Side-chain replacements in a minibinder against a Trm112 family protein

The target is a Trm112 family protein from a Planctomycetales bacterium.

Target sequence: MDDQWLATLRCPVSGQNLRRMTGDEHRALNEQIVAGTVFTRVGTRVQQPIDDGLCTLDGNWLYPIVAAIPQLVAAEAIELTARQSASPPVPDNSMKEVRER

Starting binder sequence: SLEELEDSKKKKKILKVILNGLYLLENKIINNDPSPEKMKKLEKIMEIYEKESKKVSSAKDARKLARKVRKLLIKNFPEYKGDPLFKYIIKAIQ

Backbone model:
């Protein structure tokens, strides 16, 4: 993935810049997905390991990449655990669904 | 049948790529280049996708919709010719 355009994207939940998930983060997240302990922002359990993703700089939110296209959808944002990030609990400061308010 | 299951999976993947591409462009407009005109153009394309995706029954139909959306994006956003994110989106949904 070309990094040239990543700087133009923002997390739809928090407004933070996004970065590529590291290999260690990827491995840890997929282990947690297999264990059934990973949820989206709206509470849906993530059922399948992911191939790649973008996360916020603070490490609280992750967006899977599907067929080379990141899924920048607030409702589908994967909430990362405190174990992967020492960030404060995620406030829900967005009232909007995927594309609608 | 296995053939129908494989076609259905491919169809769903293609549709998801189109939708994710539209959301990616929305993100760019909102955060870097806001304009009611640009948002209105994108919203019309999203409406076309939403209506037509419900009628897609095969991977072949999904690929037709992908080409249609790609053409609509190129036609309606000539100002993004040469933009790295826009080029990435157009390449991914073809």
């Amino acid at each position: 993935m070309d990094d040239q355009w990543l700087a133009t994207l923002r997390c739809p939940v928090s407004g933070q810049n996004l970065r590529r998930m590291t290999g260690d983060e990827h491995r840890a997240l997929n282990e947690q997905i297999v264990a059934g302990t990973v949820f989206t922002r709206v509470g849906t359990r993530v059922q399948q390991p992911i191939d790649d993703g973008l996360c916020t700089l603070d490490g609280n939110w992750l967006y899977p990449i599907v067929a080379a296209i990141p899924q920048l959808v607030a409702a589908e944002a994967i909430e990362l655990t405190a174990r992967q990030s020492a960030s404060p609990p995620v406030p829900d400061n967005s009232m909007k669904e995927v594309r609608e308010r | 049948s296995l053939e129908e299951l494989e076609d259905s999976k491919k169809k769903k993947k293609i549709l998801k790529v189109i939708l994710n591409g539209l959301y990616l462009l929305e993100n760019k407009i909102i955060n870097n280049d806001p304009s009611p005109e640009k948002m209105k153009k994108l919203e019309k394309i999203m409406e076309i996708y939403e209506k037509e995706s419900k009628k897609v029954s095969s991977a072949k139909d999904a690929r037709k919709l992908a080409r249609k959306v790609r053409k609509l994006l190129i036609k309606n956003f000539p100002e993004y010719k040469g933009d790295p994110l826009f080029k990435y989106i157009i390449k991914a949904i073809q």

All structures and effects reported here are computed rather than measured, with each effect resting on a model's assessment of the predicted interface.

In round 1, the starting binder receives K28F and Y88F, and the pair is computed to be unfavorable. Binder K28 only grazes target T8, and F28 finds no lasting partner. Binder Y88 lies against target W5, A68 and I69 and hydrogen-bonds to the A68 backbone. F88 keeps W5 and I69 and reaches M1, but lacks the hydroxyl for that bond. Either replacement could be responsible, and the starting design remains the parent.

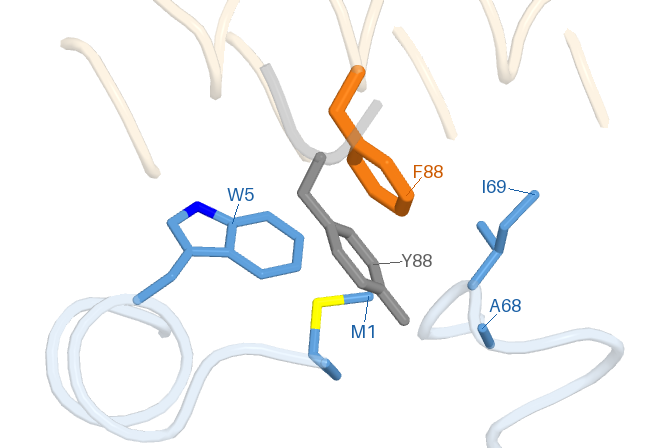
Y88F beside target M1, W5, A68 and I69, with the old side chain in gray, the new one in orange and target residues in blue. The close-ups each come from a single predicted structure, whose polar contacts are dashed; the text goes by what most predictions agree on, which may be fewer bonds.

Round 2 combines L19R and S57K, giving a design that is far more likely to bind, by the model. In the binder's first helix, L19 has no steady contact with the target, whereas R19 forms a salt bridge with target E76. Binder position 57, in a loop, stays off the interface as either serine or lysine. The new charge pair is the likelier explanation, although the replacements are not separated here. Both are carried forward in the new parent.

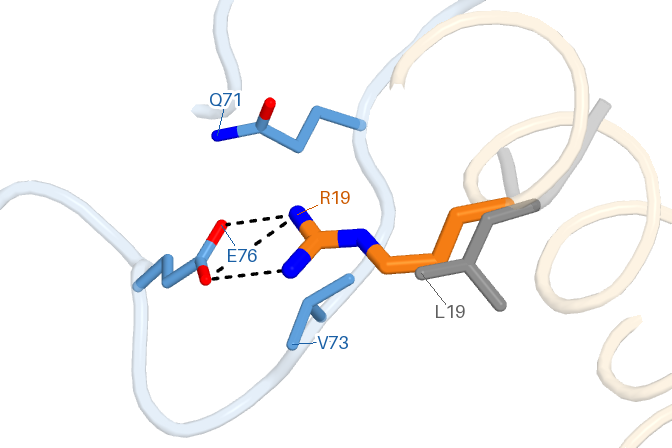
L19R with target Q71, V73 and E76.

Round 3 introduces N20W and N27W, which together are predicted to be strongly deleterious. In the parent, binder N20 hydrogen-bonds to target Q71, and N27 to the backbone of target R10. The tryptophans give up these bonds and spread onto more of the target, W20 reaching V66 and A67 and W27 reaching N93 and M95. The pose shifts and the binder's salt bridge to target E76 disappears, suggesting that the added bulk displaces the helix. Neither is kept.

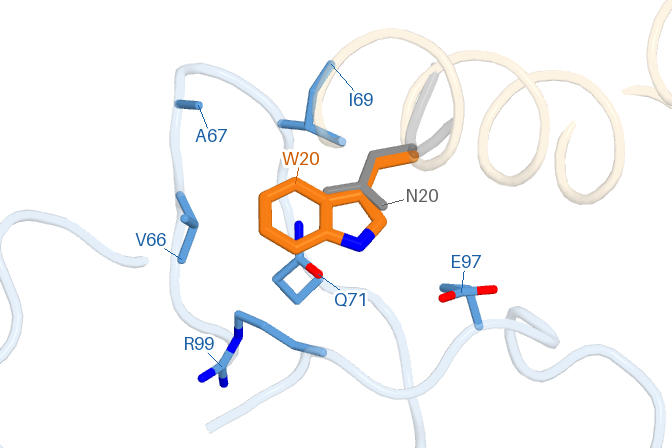
N20W with target V66, A67, I69 and Q71, the old binder being laid onto the new pose.

With N20S and Y88S in round 4, the design is expected to be a weaker binder than the parent. Binder S20 still hydrogen-bonds to target Q71 but no longer touches I69. S88 retains only target W5, losing A68, I69 and the backbone hydrogen bond. Reduced coverage of the hydrophobic I69 may account for the result, though the cost cannot be assigned to either serine. The parent stands.

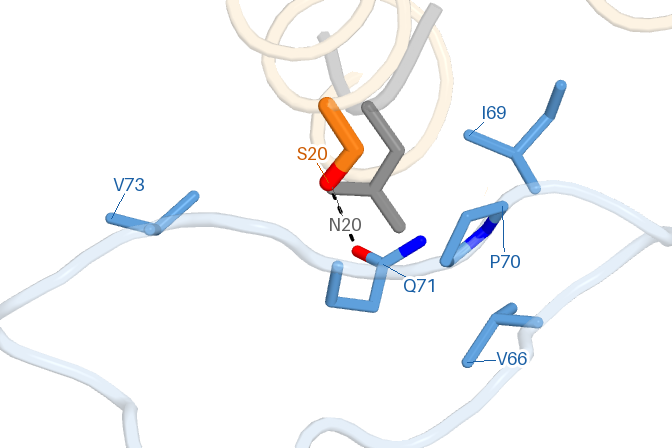
N20S near target I69, P70 and Q71.

Round 5 tests N20Q alone, and it is computed to be unfavorable. Binder Q20 rests on target I69 and Q71, as the asparagine does, but makes no hydrogen bond to Q71. The salt bridge between binder R19 and target E76 is also lost. The longer side chain may be hard to accommodate where the helix runs close to the target, and it is not adopted.

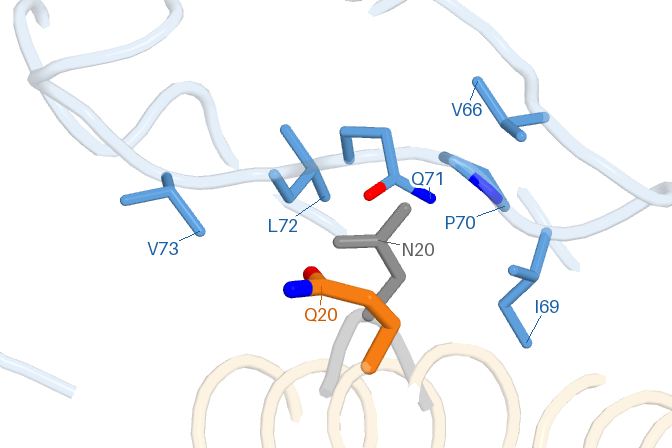
N20Q near target I69, P70 and Q71.

In round 6, S53K is predicted to be neutral. This position lies in the binder's second helix, and neither residue makes a steady contact with the target, so the added charge has no evident partner. The parent keeps its serine.

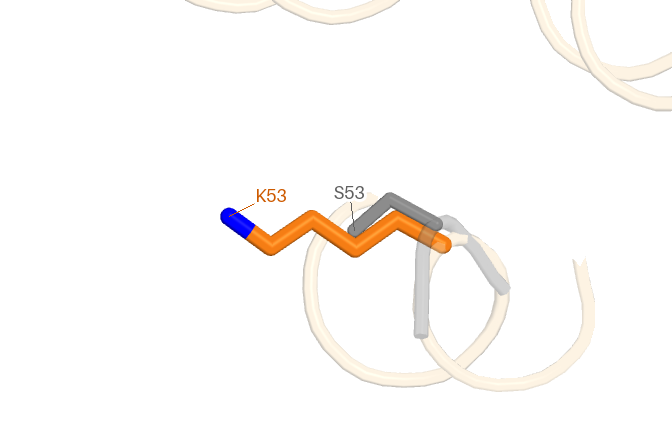
S53K, with no target residue close enough to be drawn.

Round 7 makes the replacement L24Q, leaving the design much less likely to bind, by the model. Binder L24, in the first helix, sits against a hydrophobic patch formed by target L9, I69 and L72. With glutamine the model cannot place the binder confidently, so the new contacts are unknown. A polar amide is presumably a poor substitute among these aliphatic side chains. Leucine is retained.

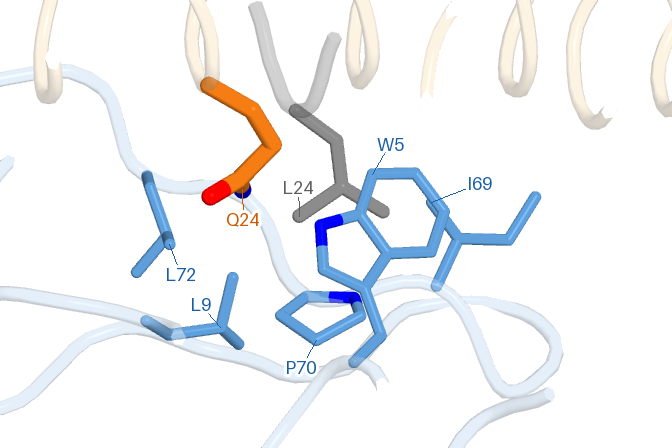
L24Q with target W5, L9, I69, P70 and L72.

V17F, in round 8, is expected to give a much weaker binder. Binder V17 only brushes target V66, A67 and I69. The phenylalanine presses against A67 and I69, while binder Y88 loses its own contact with I69. The ring may crowd a space that suits a smaller residue, so that closer contact at one site comes at the expense of another. The parent is unchanged.

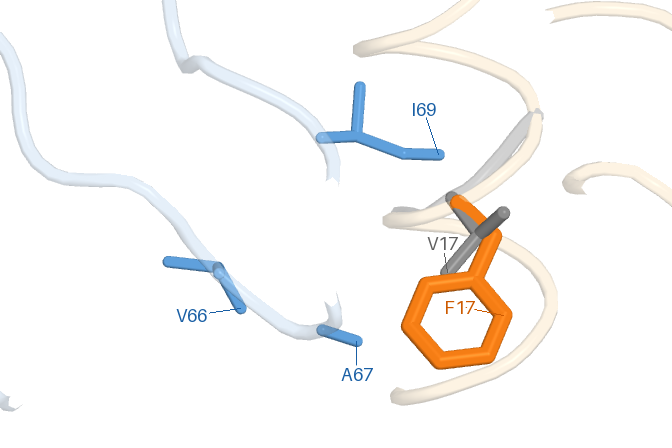
V17F with target V66, A67 and I69, the old binder being laid onto the new pose.

Round 9 introduces Y23Q, which is computed to be highly unfavorable. The ring of binder Y23 lies on target V73, whereas glutamine hardly reaches it. The size of the effect suggests that covering this valine with a broad, largely nonpolar side chain is an important part of the interface. Tyrosine stays.

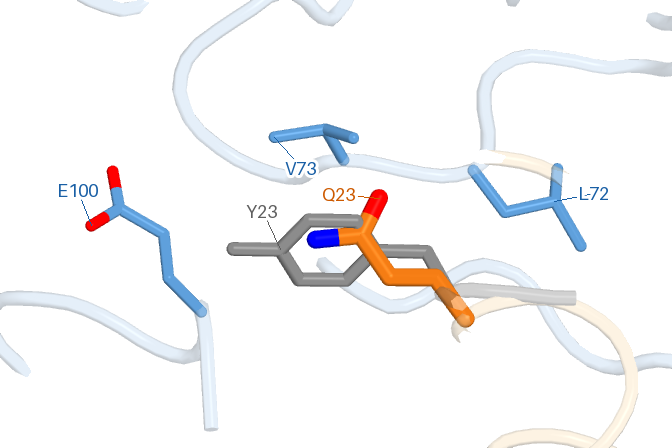
Y23Q with target L72, V73 and E100.

In round 10, R19D is predicted to be strongly deleterious. Binder R19 pairs with target E76, while D19 has no stable target contact and brings a negative charge to the neighborhood of that glutamate. Loss of the salt bridge, perhaps with added repulsion, is a plausible cause, and supports the view that arginine drives the gain in round 2. The parent keeps R19.

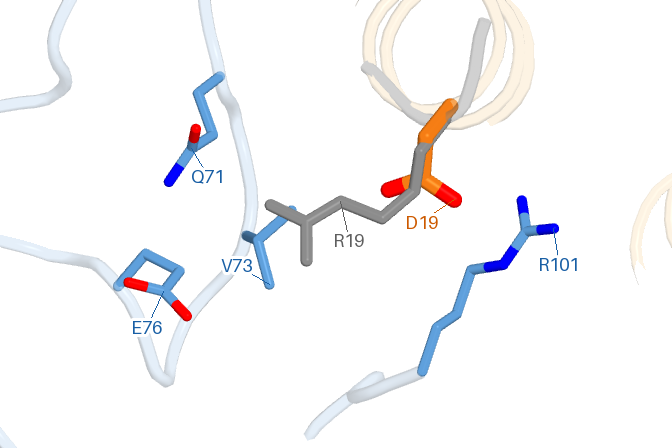
R19D with target Q71, V73, E76 and R101.

Round 11 tests N20A, and the resulting design is more likely to bind, by the model. Binder A20 still touches target I69 and Q71, although it cannot form the asparagine's hydrogen bond to Q71, and binder V17 now settles against I69. Together with the glutamine result, this suggests that small size matters more here than that bond does. The A20 design becomes the parent.

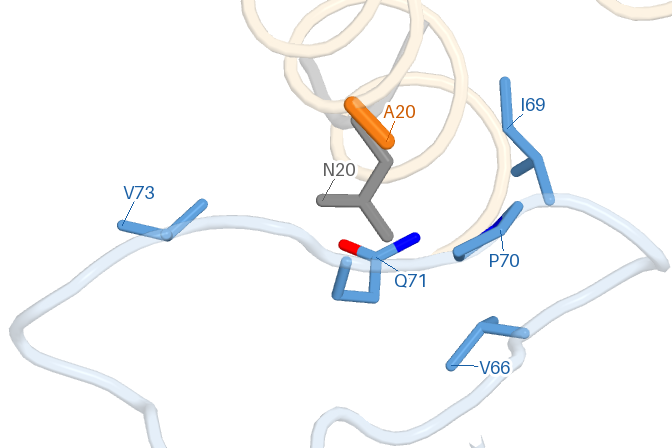
N20A near target I69, P70 and Q71.

Round 12 pairs R19D with N32Q and is expected to yield a weaker binder. Binder D19 again forfeits the salt bridge to target E76 and merely skims V73. At the end of the same helix, N32 hydrogen-bonds to the backbone of target T8, and Q32 both hydrogen-bonds to T8 and lies against it. The aspartate could explain the decline by itself, leaving the glutamine's effect uncertain. Neither is carried forward.

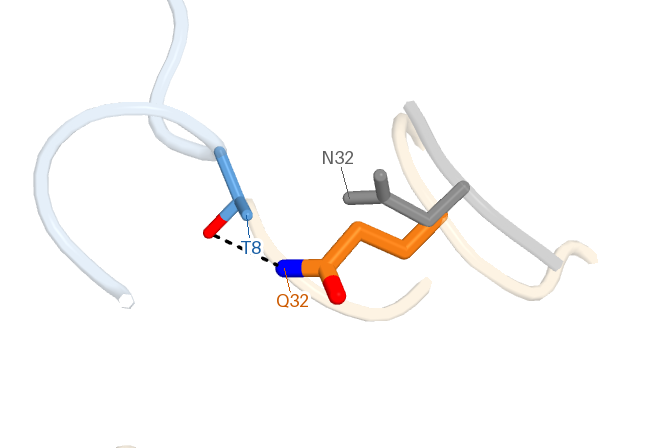
N32Q with target T8.

K13A and R19P, made together in round 13, are computed to be unfavorable. Binder K13 leans on target A67, a contact that alanine does not maintain. P19 cannot pair with target E76, and proline also tends to distort a helix because it lacks a backbone NH. The lost salt bridge fits the other results at position 19, but the share due to K13A is unknown. The parent stands.

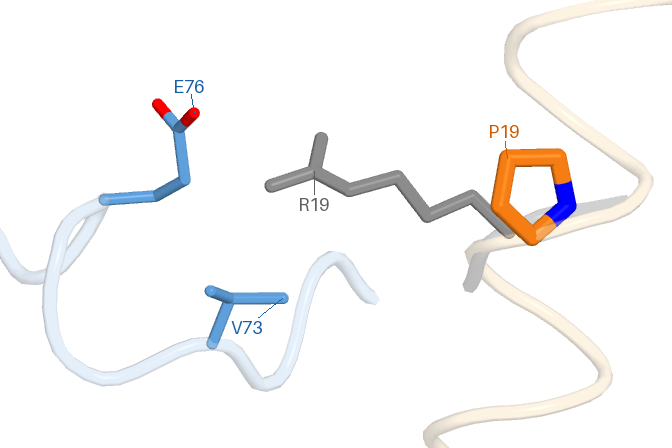
R19P with target V73 and E76.

In round 14, Y88I leaves the design about as likely to bind, by the model. Binder I88, in the fourth helix, keeps the contact with target W5 but loses the tyrosine's packing and backbone hydrogen bond at A68. That bond therefore appears dispensable in this parent, and its loss is a doubtful explanation for rounds 1 and 4, where other residues also change. Y88 is retained.

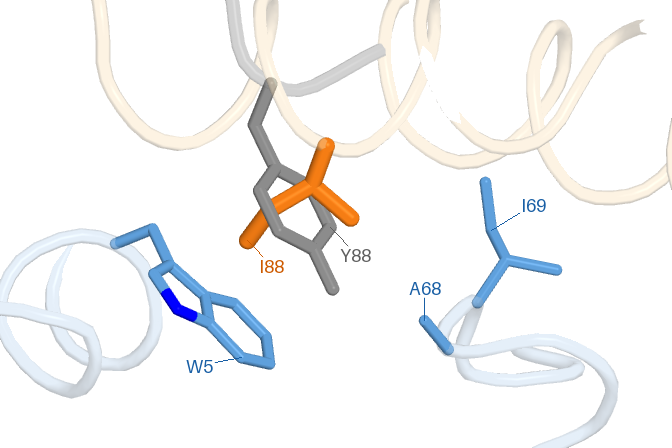
Y88I with target W5, A68 and I69.

Round 15 introduces L85V, which is predicted to be deleterious. Both side chains touch target W5 from the binder's fourth helix, so the contacts do little to explain the difference. The shorter, beta-branched valine may cover the indole less well or suit the helix less. The replacement is dropped.

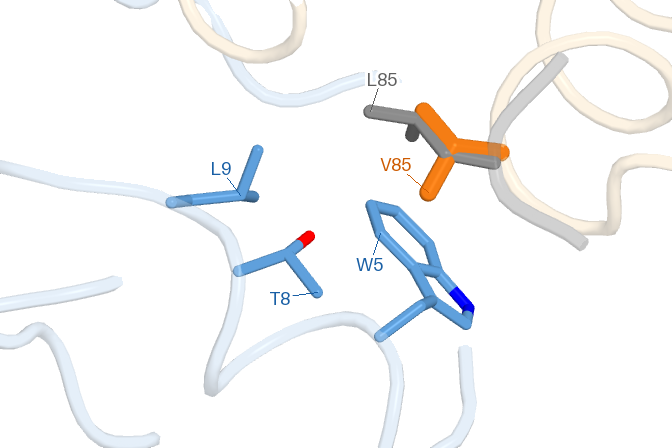
L85V with target W5, T8 and L9.

With L85D in round 16, the design is expected to be a much weaker binder. Binder D85 still meets target W5, but presents a carboxylate where leucine offers a nonpolar surface, which probably carries a desolvation cost. Binder N32 also loses its hydrogen bond to the target T8 backbone, and new contacts between binder Y23 and target R101 do not make up the difference. The parent keeps L85.

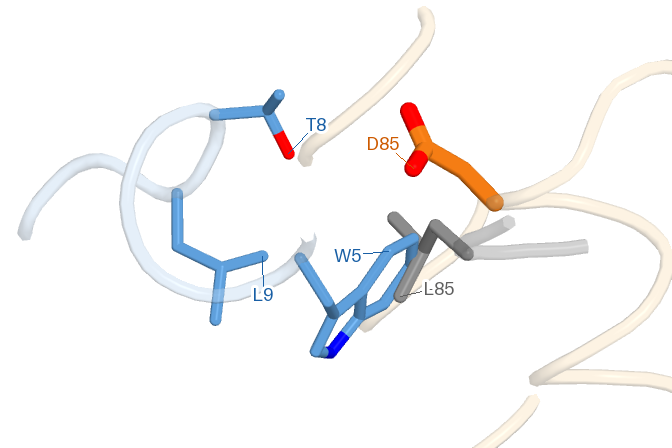
L85D with target W5, T8 and L9.

In round 17, A20G is computed to be favorable. Binder A20 rests on target I69 and Q71, whereas glycine only grazes I69, P70 and Q71. Nearby, binder K16 gains a contact with target V66 and a backbone hydrogen bond to Q71, and binder N27 regains target L72. Removing the side chain may let the helix seat more closely, outweighing glycine's usual cost to helix stability. The replacement is kept.

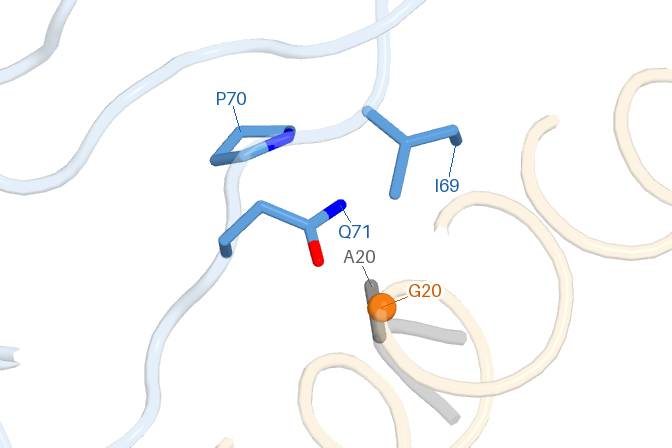
A20G with target I69, P70 and Q71.

The best design overall carries L19R, N20G and S57K. Its interface is predicted with confidence, and by the model it is far more likely to bind than the starting design.

Final binder sequence: SLEELEDSKKKKKILKVIRGGLYLLENKIINNDPSPEKMKKLEKIMEIYEKESKKVKSAKDARKLARKVRKLLIKNFPEYKGDPLFKYIIKAIQ

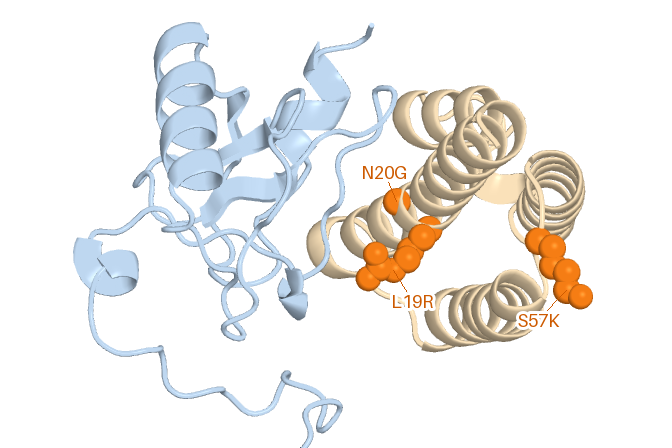
The whole final complex, with the target in pale blue, the binder in pale orange and side chains that differ from the start as orange spheres.

For this target, the predictions favor a binder whose first helix lies close along target residues 66 to 73, anchored by hydrophobic side chains. Binder L24 fills the patch formed by target L9, I69, P70 and L72, and binder Y23 covers target V73; glutamine is strongly disfavored at both. Binder position 19 is best served by arginine, paired with target E76. Position 20, facing target I69 and Q71, favors the least possible bulk, with glycine ahead of alanine and alanine ahead of asparagine. In the fourth helix, leucine is preferred at 85 against target W5, while 88 accepts tyrosine or isoleucine. Binder N27 and N32 add hydrogen bonds to the backbone of target R10 and T8, although neither is tested alone.

The predictions argue against large side chains at binder positions 17 and 20, aspartate at 19, and a shorter or charged residue at 85. Adding a lysine away from the interface, at binder position 53, brings no predicted gain.